# Shaping a minibinder to the strands of an ABM domain protein

The target is an ABM domain-containing protein from Actinomycetes, and the sequence used here may be just one domain of it.

Target sequence: MAATSAGWKVELGEFGRWLTAEHQVVRGGRRWLVGLTPVGREVVAMVVWRDDALVDHARGTEREMAVLAHRTLIGIVEDRAG

The starting binder is a 66-residue miniprotein: MKVRYLGKLGDFYAFRVQPSESRSAKLAIDEREPDGVPVHARTGISDEEAREIARKLRPEMLRLAR

Here is the predicted structure of the unmutated complex.
């Protein structure tokens, strides 16, 4: 299985439905994790970890959170978040 | 098992759980949605096991956060 969506690690459940997605990046001496999880009916949570600290979160539709997670990851990689 | 409170952000209470020295996960407990727990950074434990830990220890975890 190719790396899912440019370095995203996706865990699948029954019938190929996703359970979590996460992307880890080392930047500025810190390990960042941007994670996505379905948490309710049609609700996905995005969480951002910097090492052991939870530093950002949001909830929305799958599409909204996928967009936000991508922007967040780009910001981390380009050092805009910190 | 070790449970470490990592802080709160918004509606999420963050924890690191460590069933043994080599097995761990990060959890973001949501007071409003007990069944929808973000589980990330797992080492040596399955997604289902980490979620079960969250379900069983939720009262203790919320007490630690207060």
């Amino acid at each position: 299985m190719a790396a899912t969506s440019a370095g995203w690690k996706v865990e699948l459940g029954e019938f190929g439905r996703w359970l979590t997605a996460e992307h880890q990046v080392v930047r500025g001496g810190r390990r960042w994790l941007v994670g996505l999880t379905p948490v309710g009916r049609e609700v996905v949570a995005m969480v951002v970890w910097r090492d052991d600290a939870l530093v950002d979160h949001a909830r929305g539709t799958e599409r909204e959170m996928a967009v936000l997670a991508h922007r967040t990851l780009i910001g981390i990689v380009e050092d805009r978040a910190g | 098992m070790k449970v470490r409170y990592l802080g709160k952000l918004g509606d999420f209470y963050a924890f690191r759980v460590q069933p043994s020295e080599s097995r761990s996960a990060k959890l973001a407990i949501d007071e409003r949605e007990p069944d929808g727990v973000p589980v990330h950074a797992r080492t040596g434990i399955s997604d289902e096991e980490a979620r079960e830990i969250a379900r069983k220890l939720r009262p203790e975890m919320l007490r630690l956060a207060r």

The site lies mostly on the target's strands. It combines hydrophobic residues (L33, V39, V47, W49, L54) with polar and charged ones (E11, E22, T37, H57, R59), plus D51 and D52 in a loop.

Nothing here has been tested at the bench: all structures and effects on binding are a model's predictions. Each design makes one change to the reference, the best binder so far.

## 1. L9Q

L9Q, in the binder's first strand, ranks better than the start. Leucine rests against the target's L54, V55, D56 and H57. Glutamine still lies along L54 to D56, but hydrogen-bonds to both the side chain and backbone of H57. Its amide probably satisfies polar groups that leucine can only cover. This design becomes the reference.

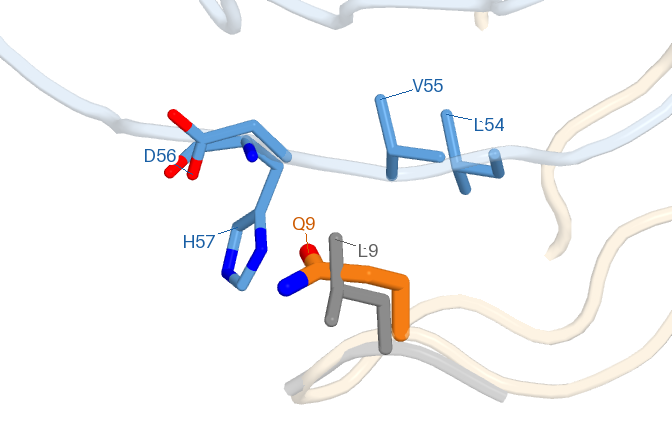
L9Q beside target L54 to H57, with the old side chain gray, the new one orange and target residues blue. The close-ups each come from a single predicted structure, whose polar contacts are dashed; the text follows the consensus of the predictions, so the two can differ.

## 2. A28L

In the third strand, A28L ranks far worse. Alanine only grazes target L54, whereas leucine presses on both L54 and W49. That looks like useful hydrophobic contact, but binder Q9 loses its bond to the target's H57 backbone, and binder L6 leaves target D52. The extra bulk may unseat the binder.

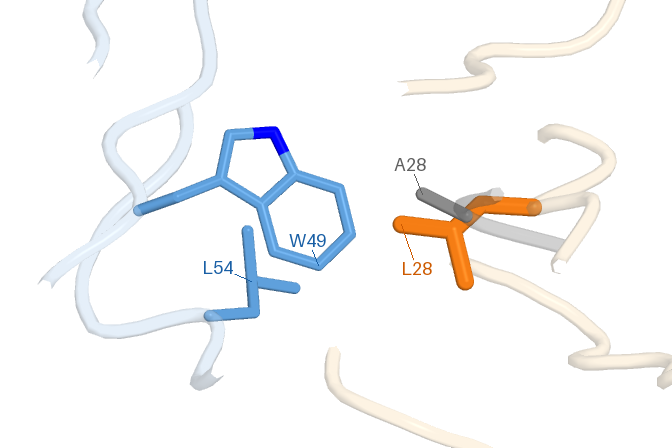
A28L with target W49 and L54.

## 3. Q9N

Q9N ranks about level with the reference. The shorter amide keeps the packing along target L54 to D56 and the hydrogen bond to the H57 side chain, while its backbone partners become L54 and V55. Either amide seems to suit this stretch. The reference keeps Q9.

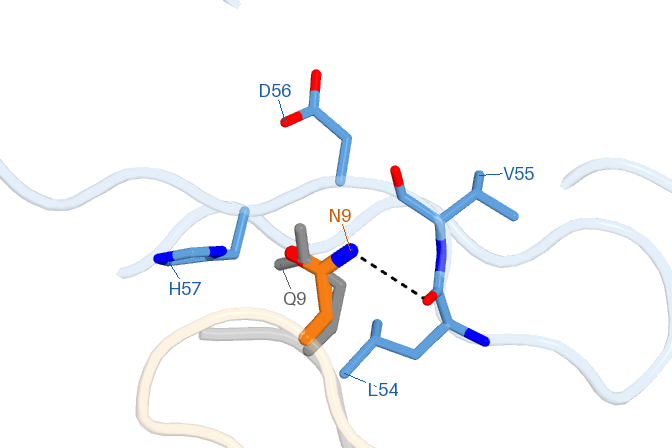
Q9N with target L54 to H57.

## 4. L6H

L6H, in the first strand, is predicted to be tolerated, with no real gain. Leucine touches target W49 and D52; histidine keeps only D52. Meanwhile, binder R16 gains a salt bridge to D52, which may offset the lost hydrophobic contact.

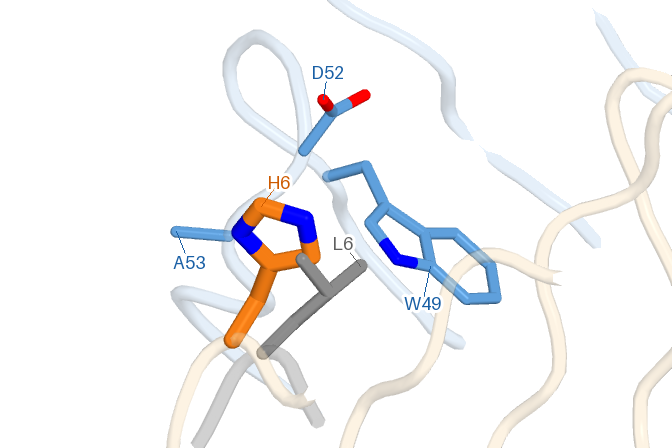
L6H with target W49, D52 and A53.

## 5. L6T

L6T also leaves the ranking essentially unchanged. Threonine gives up target W49 but touches D52 and hydrogen-bonds to its backbone, and the salt bridge from binder R16 appears again. Position 6 apparently accepts polar side chains, though L6 stays in the reference.

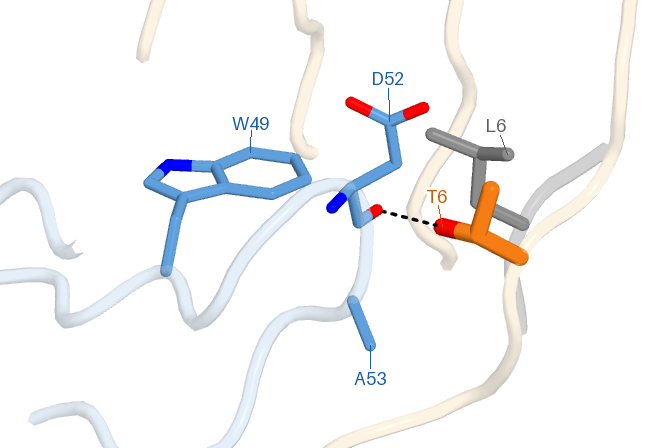
L6T with target W49, D52 and A53.

## 6. R16V

R16V, in the second strand, is predicted to weaken binding. Neither the reference's arginine nor the valine makes a lasting contact with the target, so the contacts offer no direct explanation. A positive charge near target D52 may help even without a steady salt bridge.

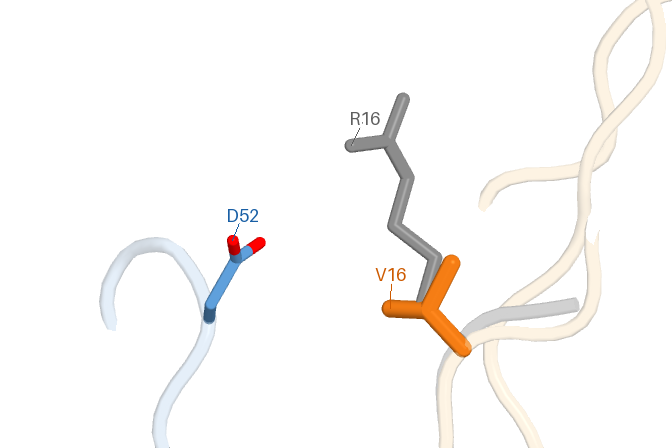
R16V with target D52.

## 7. R42V

The loop change R42V is predicted to be very damaging. Arginine forms a salt bridge with target E11, despite lying near the positive K9. Valine is short and uncharged, and merely brushes the target's E22, Q24 and L33. Binder Q9 also loses its hydrogen bonds to target H57, suggesting that the disturbance spreads across the interface.

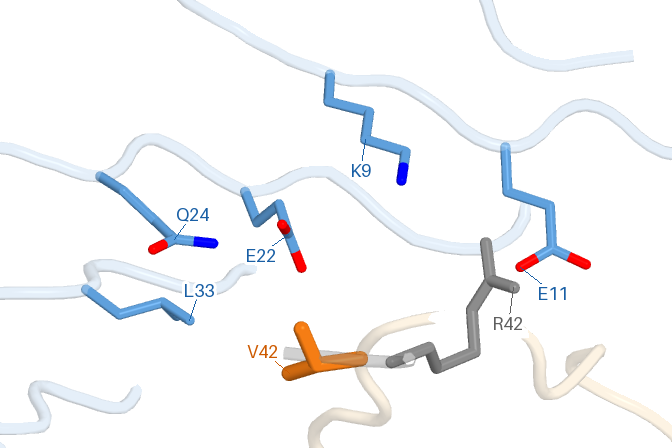
R42V with target K9, E11, E22, Q24 and L33.

## 8. R42W

R42W ranks far below the reference. Tryptophan finds packing against target R31 and L33, but the salt bridge to E11 is gone, and binder P38 slips off target T37. With small and large hydrophobic replacements both faring badly, charge pairing is the likely asset of R42.

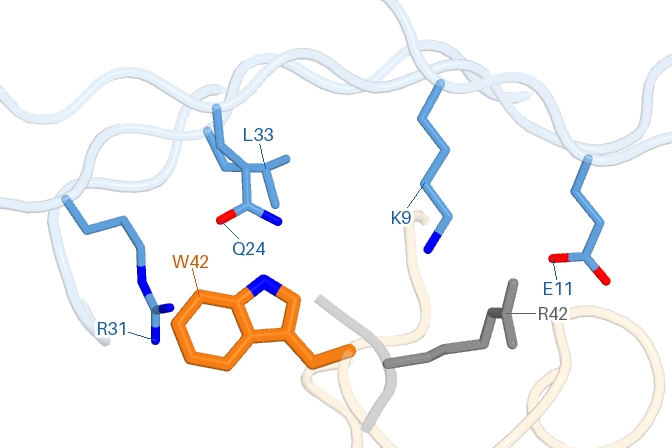
R42W with target K9, E11, Q24, R31 and L33.

## 9. D11G

D11G, in the loop between the first two strands, ranks worse. The binder's aspartate forms a salt bridge with target R59, which glycine hardly reaches. Losing that pair is the simplest explanation, although glycine may also loosen the loop.

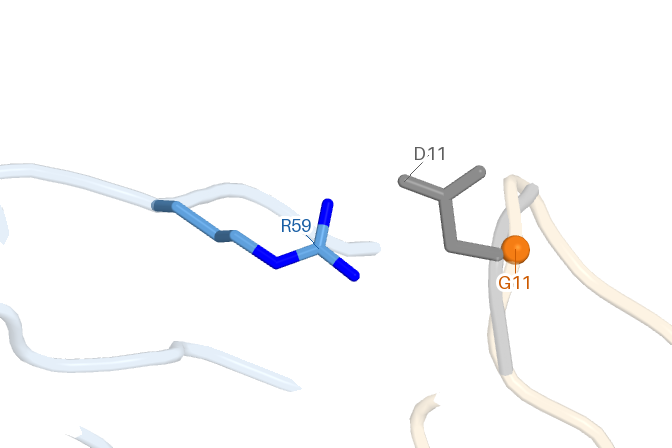
D11G with target R59.

## 10. R16Y

R16Y is predicted to weaken binding. Like arginine, tyrosine has no persistent partner on the target; elsewhere, binder H40 loses contact with target T20. Both replacements at position 16 remove a positive charge, but a role for arginine in the binder's own fold is also possible.

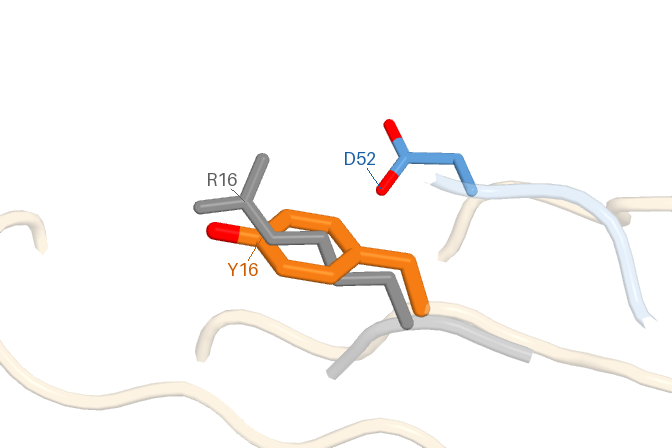
R16Y with target D52.

## 11. P38Y

The ranking worsens with the loop change P38Y. Proline sits against target T37, V39 and V47. Tyrosine leaves V39, spreads onto T20, L33, G35, L36 and W49, and hydrogen-bonds to E22. However, binder L6 loses target W49 and D52, and binder F12 loses target L54. The large ring seems to win its contacts at the expense of the fit elsewhere.

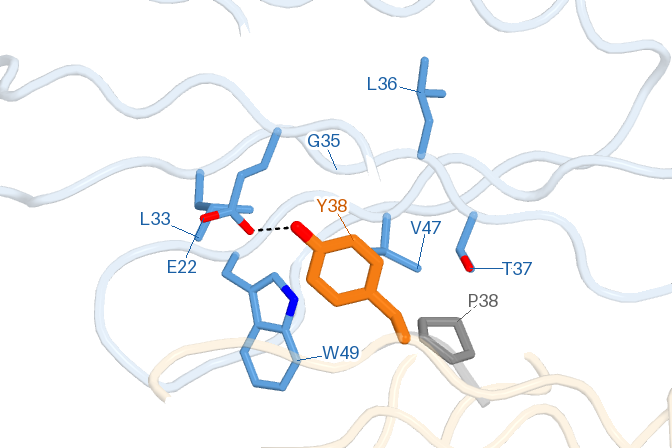
P38Y with target E22, L33, G35, L36, T37, V47 and W49.

## 12. F12I

F12I, in the second strand, is predicted to weaken binding sharply. Phenylalanine spans target V47, L54, H57 and R59, while isoleucine reaches only L54 and H57. The neighboring binder D11 also loses its salt bridge to R59. A flat aromatic face may hold that arginine in place in a way a branched side chain cannot.

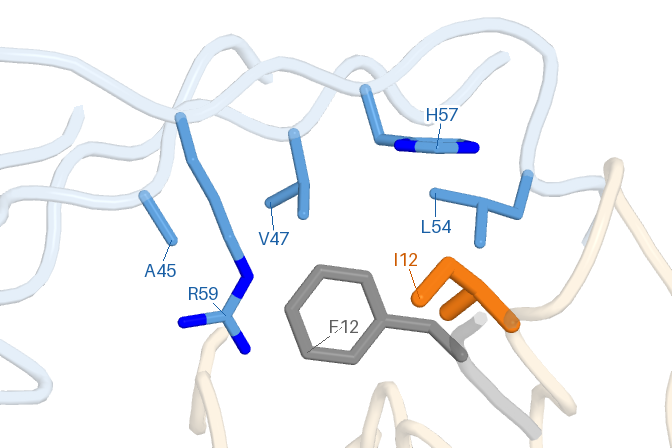
F12I with target A45, V47, L54, H57 and R59.

## 13. K26I

K26I, in the third strand, ranks worse. Lysine lies against target W49 and D52, forms a salt bridge with D52 and hydrogen-bonds to the D51 backbone. Isoleucine retains only W49. Lysine probably fits because it offers both a hydrocarbon stem for the tryptophan and a charged tip for the acidic loop.

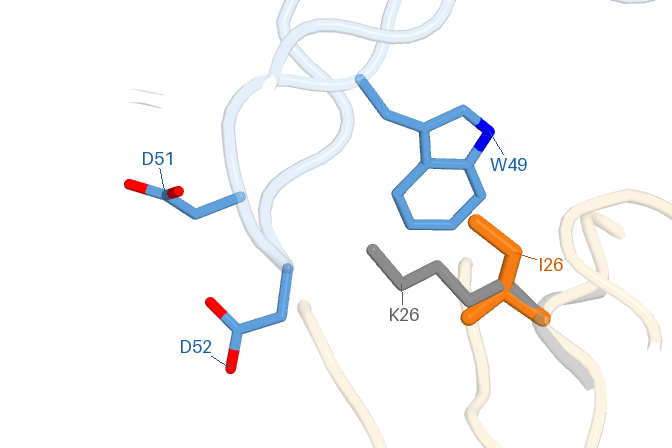
K26I with target W49, D51 and D52.

## 14. Q9R

Q9R is predicted to be damaging. Arginine still lies along target L54 to D56 and finds a hydrogen bond to the V55 backbone, but glutamine's bonds to H57 disappear. Both amides bond to the H57 side chain, so that link may be what arginine is missing.

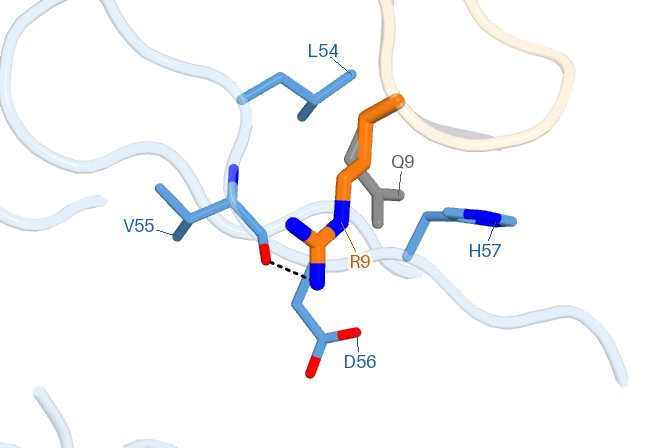
Q9R with target L54 to H57.

## 15. A28T

A28T ranks far worse. Where alanine scarcely meets target L54, threonine packs against it and W49, much as leucine does. Even this modest enlargement is costly, which suggests a tight space, though the contacts alone do not show why the penalty is so large.

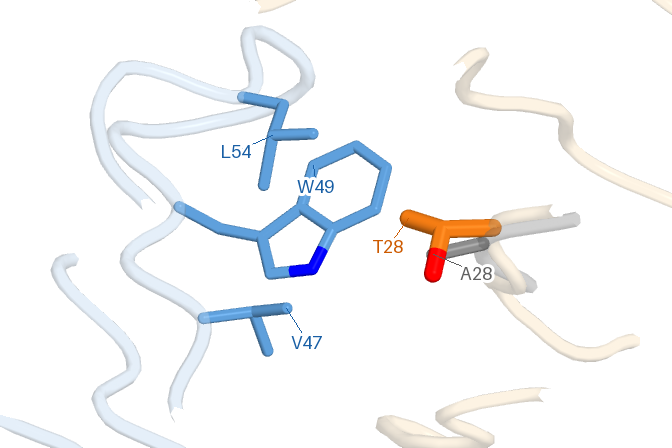
A28T with target V47, W49 and L54.

## 16. D30N

The loop change D30N is predicted to be advantageous. A salt bridge to target R59 becomes a hydrogen bond. Binder R32 now packs against R59, despite their like charges, and binder E33 reaches target V39, while binder F12 and K26 lose packing on target L54 and D52, respectively.

These shifts do not clearly explain the gain. Perhaps, with binder D11 already paired to R59, a neutral partner lets the loop settle more comfortably. This design, carrying L9Q/D30N, becomes the reference.

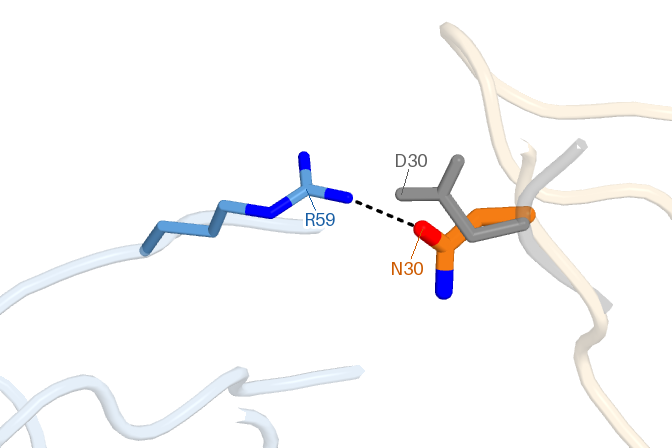
D30N with target R59.

## 17. Q9P

Against the new reference, Q9P is predicted to be very damaging. Proline keeps target L54 and bonds to H57 through its own backbone, but glutamine's side-chain hydrogen bonds and its packing on V55 and D56 are lost. Proline's rigid ring may also distort the binder's strand.

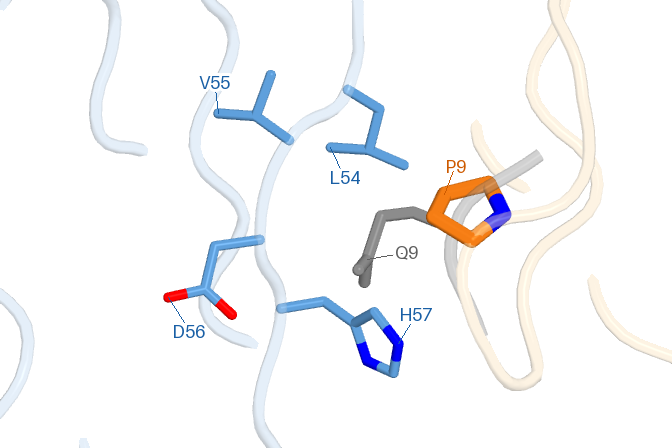
Q9P with target L54 to H57.

## What this target wants

The best binder overall is design 16, L9Q/D30N, which ranks far better than the start and has a confidently predicted interface.

Final sequence: MKVRYLGKQGDFYAFRVQPSESRSAKLAINEREPDGVPVHARTGISDEEAREIARKLRPEMLRLAR

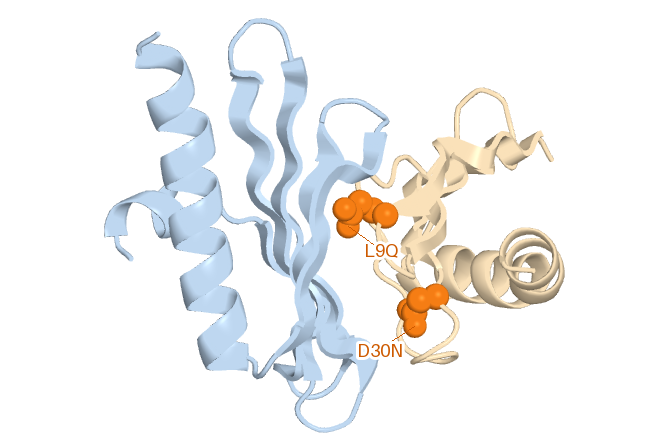
The final complex, with the target pale blue, the binder pale orange and the changed side chains, Q9 and N30, as orange spheres.

The predictions favor an amide, glutamine or asparagine, at binder position 9 to hydrogen-bond with target H57. Around target R59, they favor an acid at 11, an aromatic ring at 12 and neutral asparagine at 30; binder E33 also pairs with R59 in the final model. They favor lysine at 26 for the target's W49 and acidic loop, and arginine at 42 for target E11. Arginine is preferred at 16 too, for less certain reasons, while position 6 is forgiving.

Binder A14 rests on target W49 and L54, and binder H40 hydrogen-bonds to target E22 and T37, but neither is varied here, so their importance is untested.

The models argue against enlarging binder A28, putting a bulky ring in place of P38, using arginine or proline at 9, and trading the charges at 16, 26 or 42 for hydrophobic side chains. On this surface, well-placed polar groups are predicted to do more than added bulk.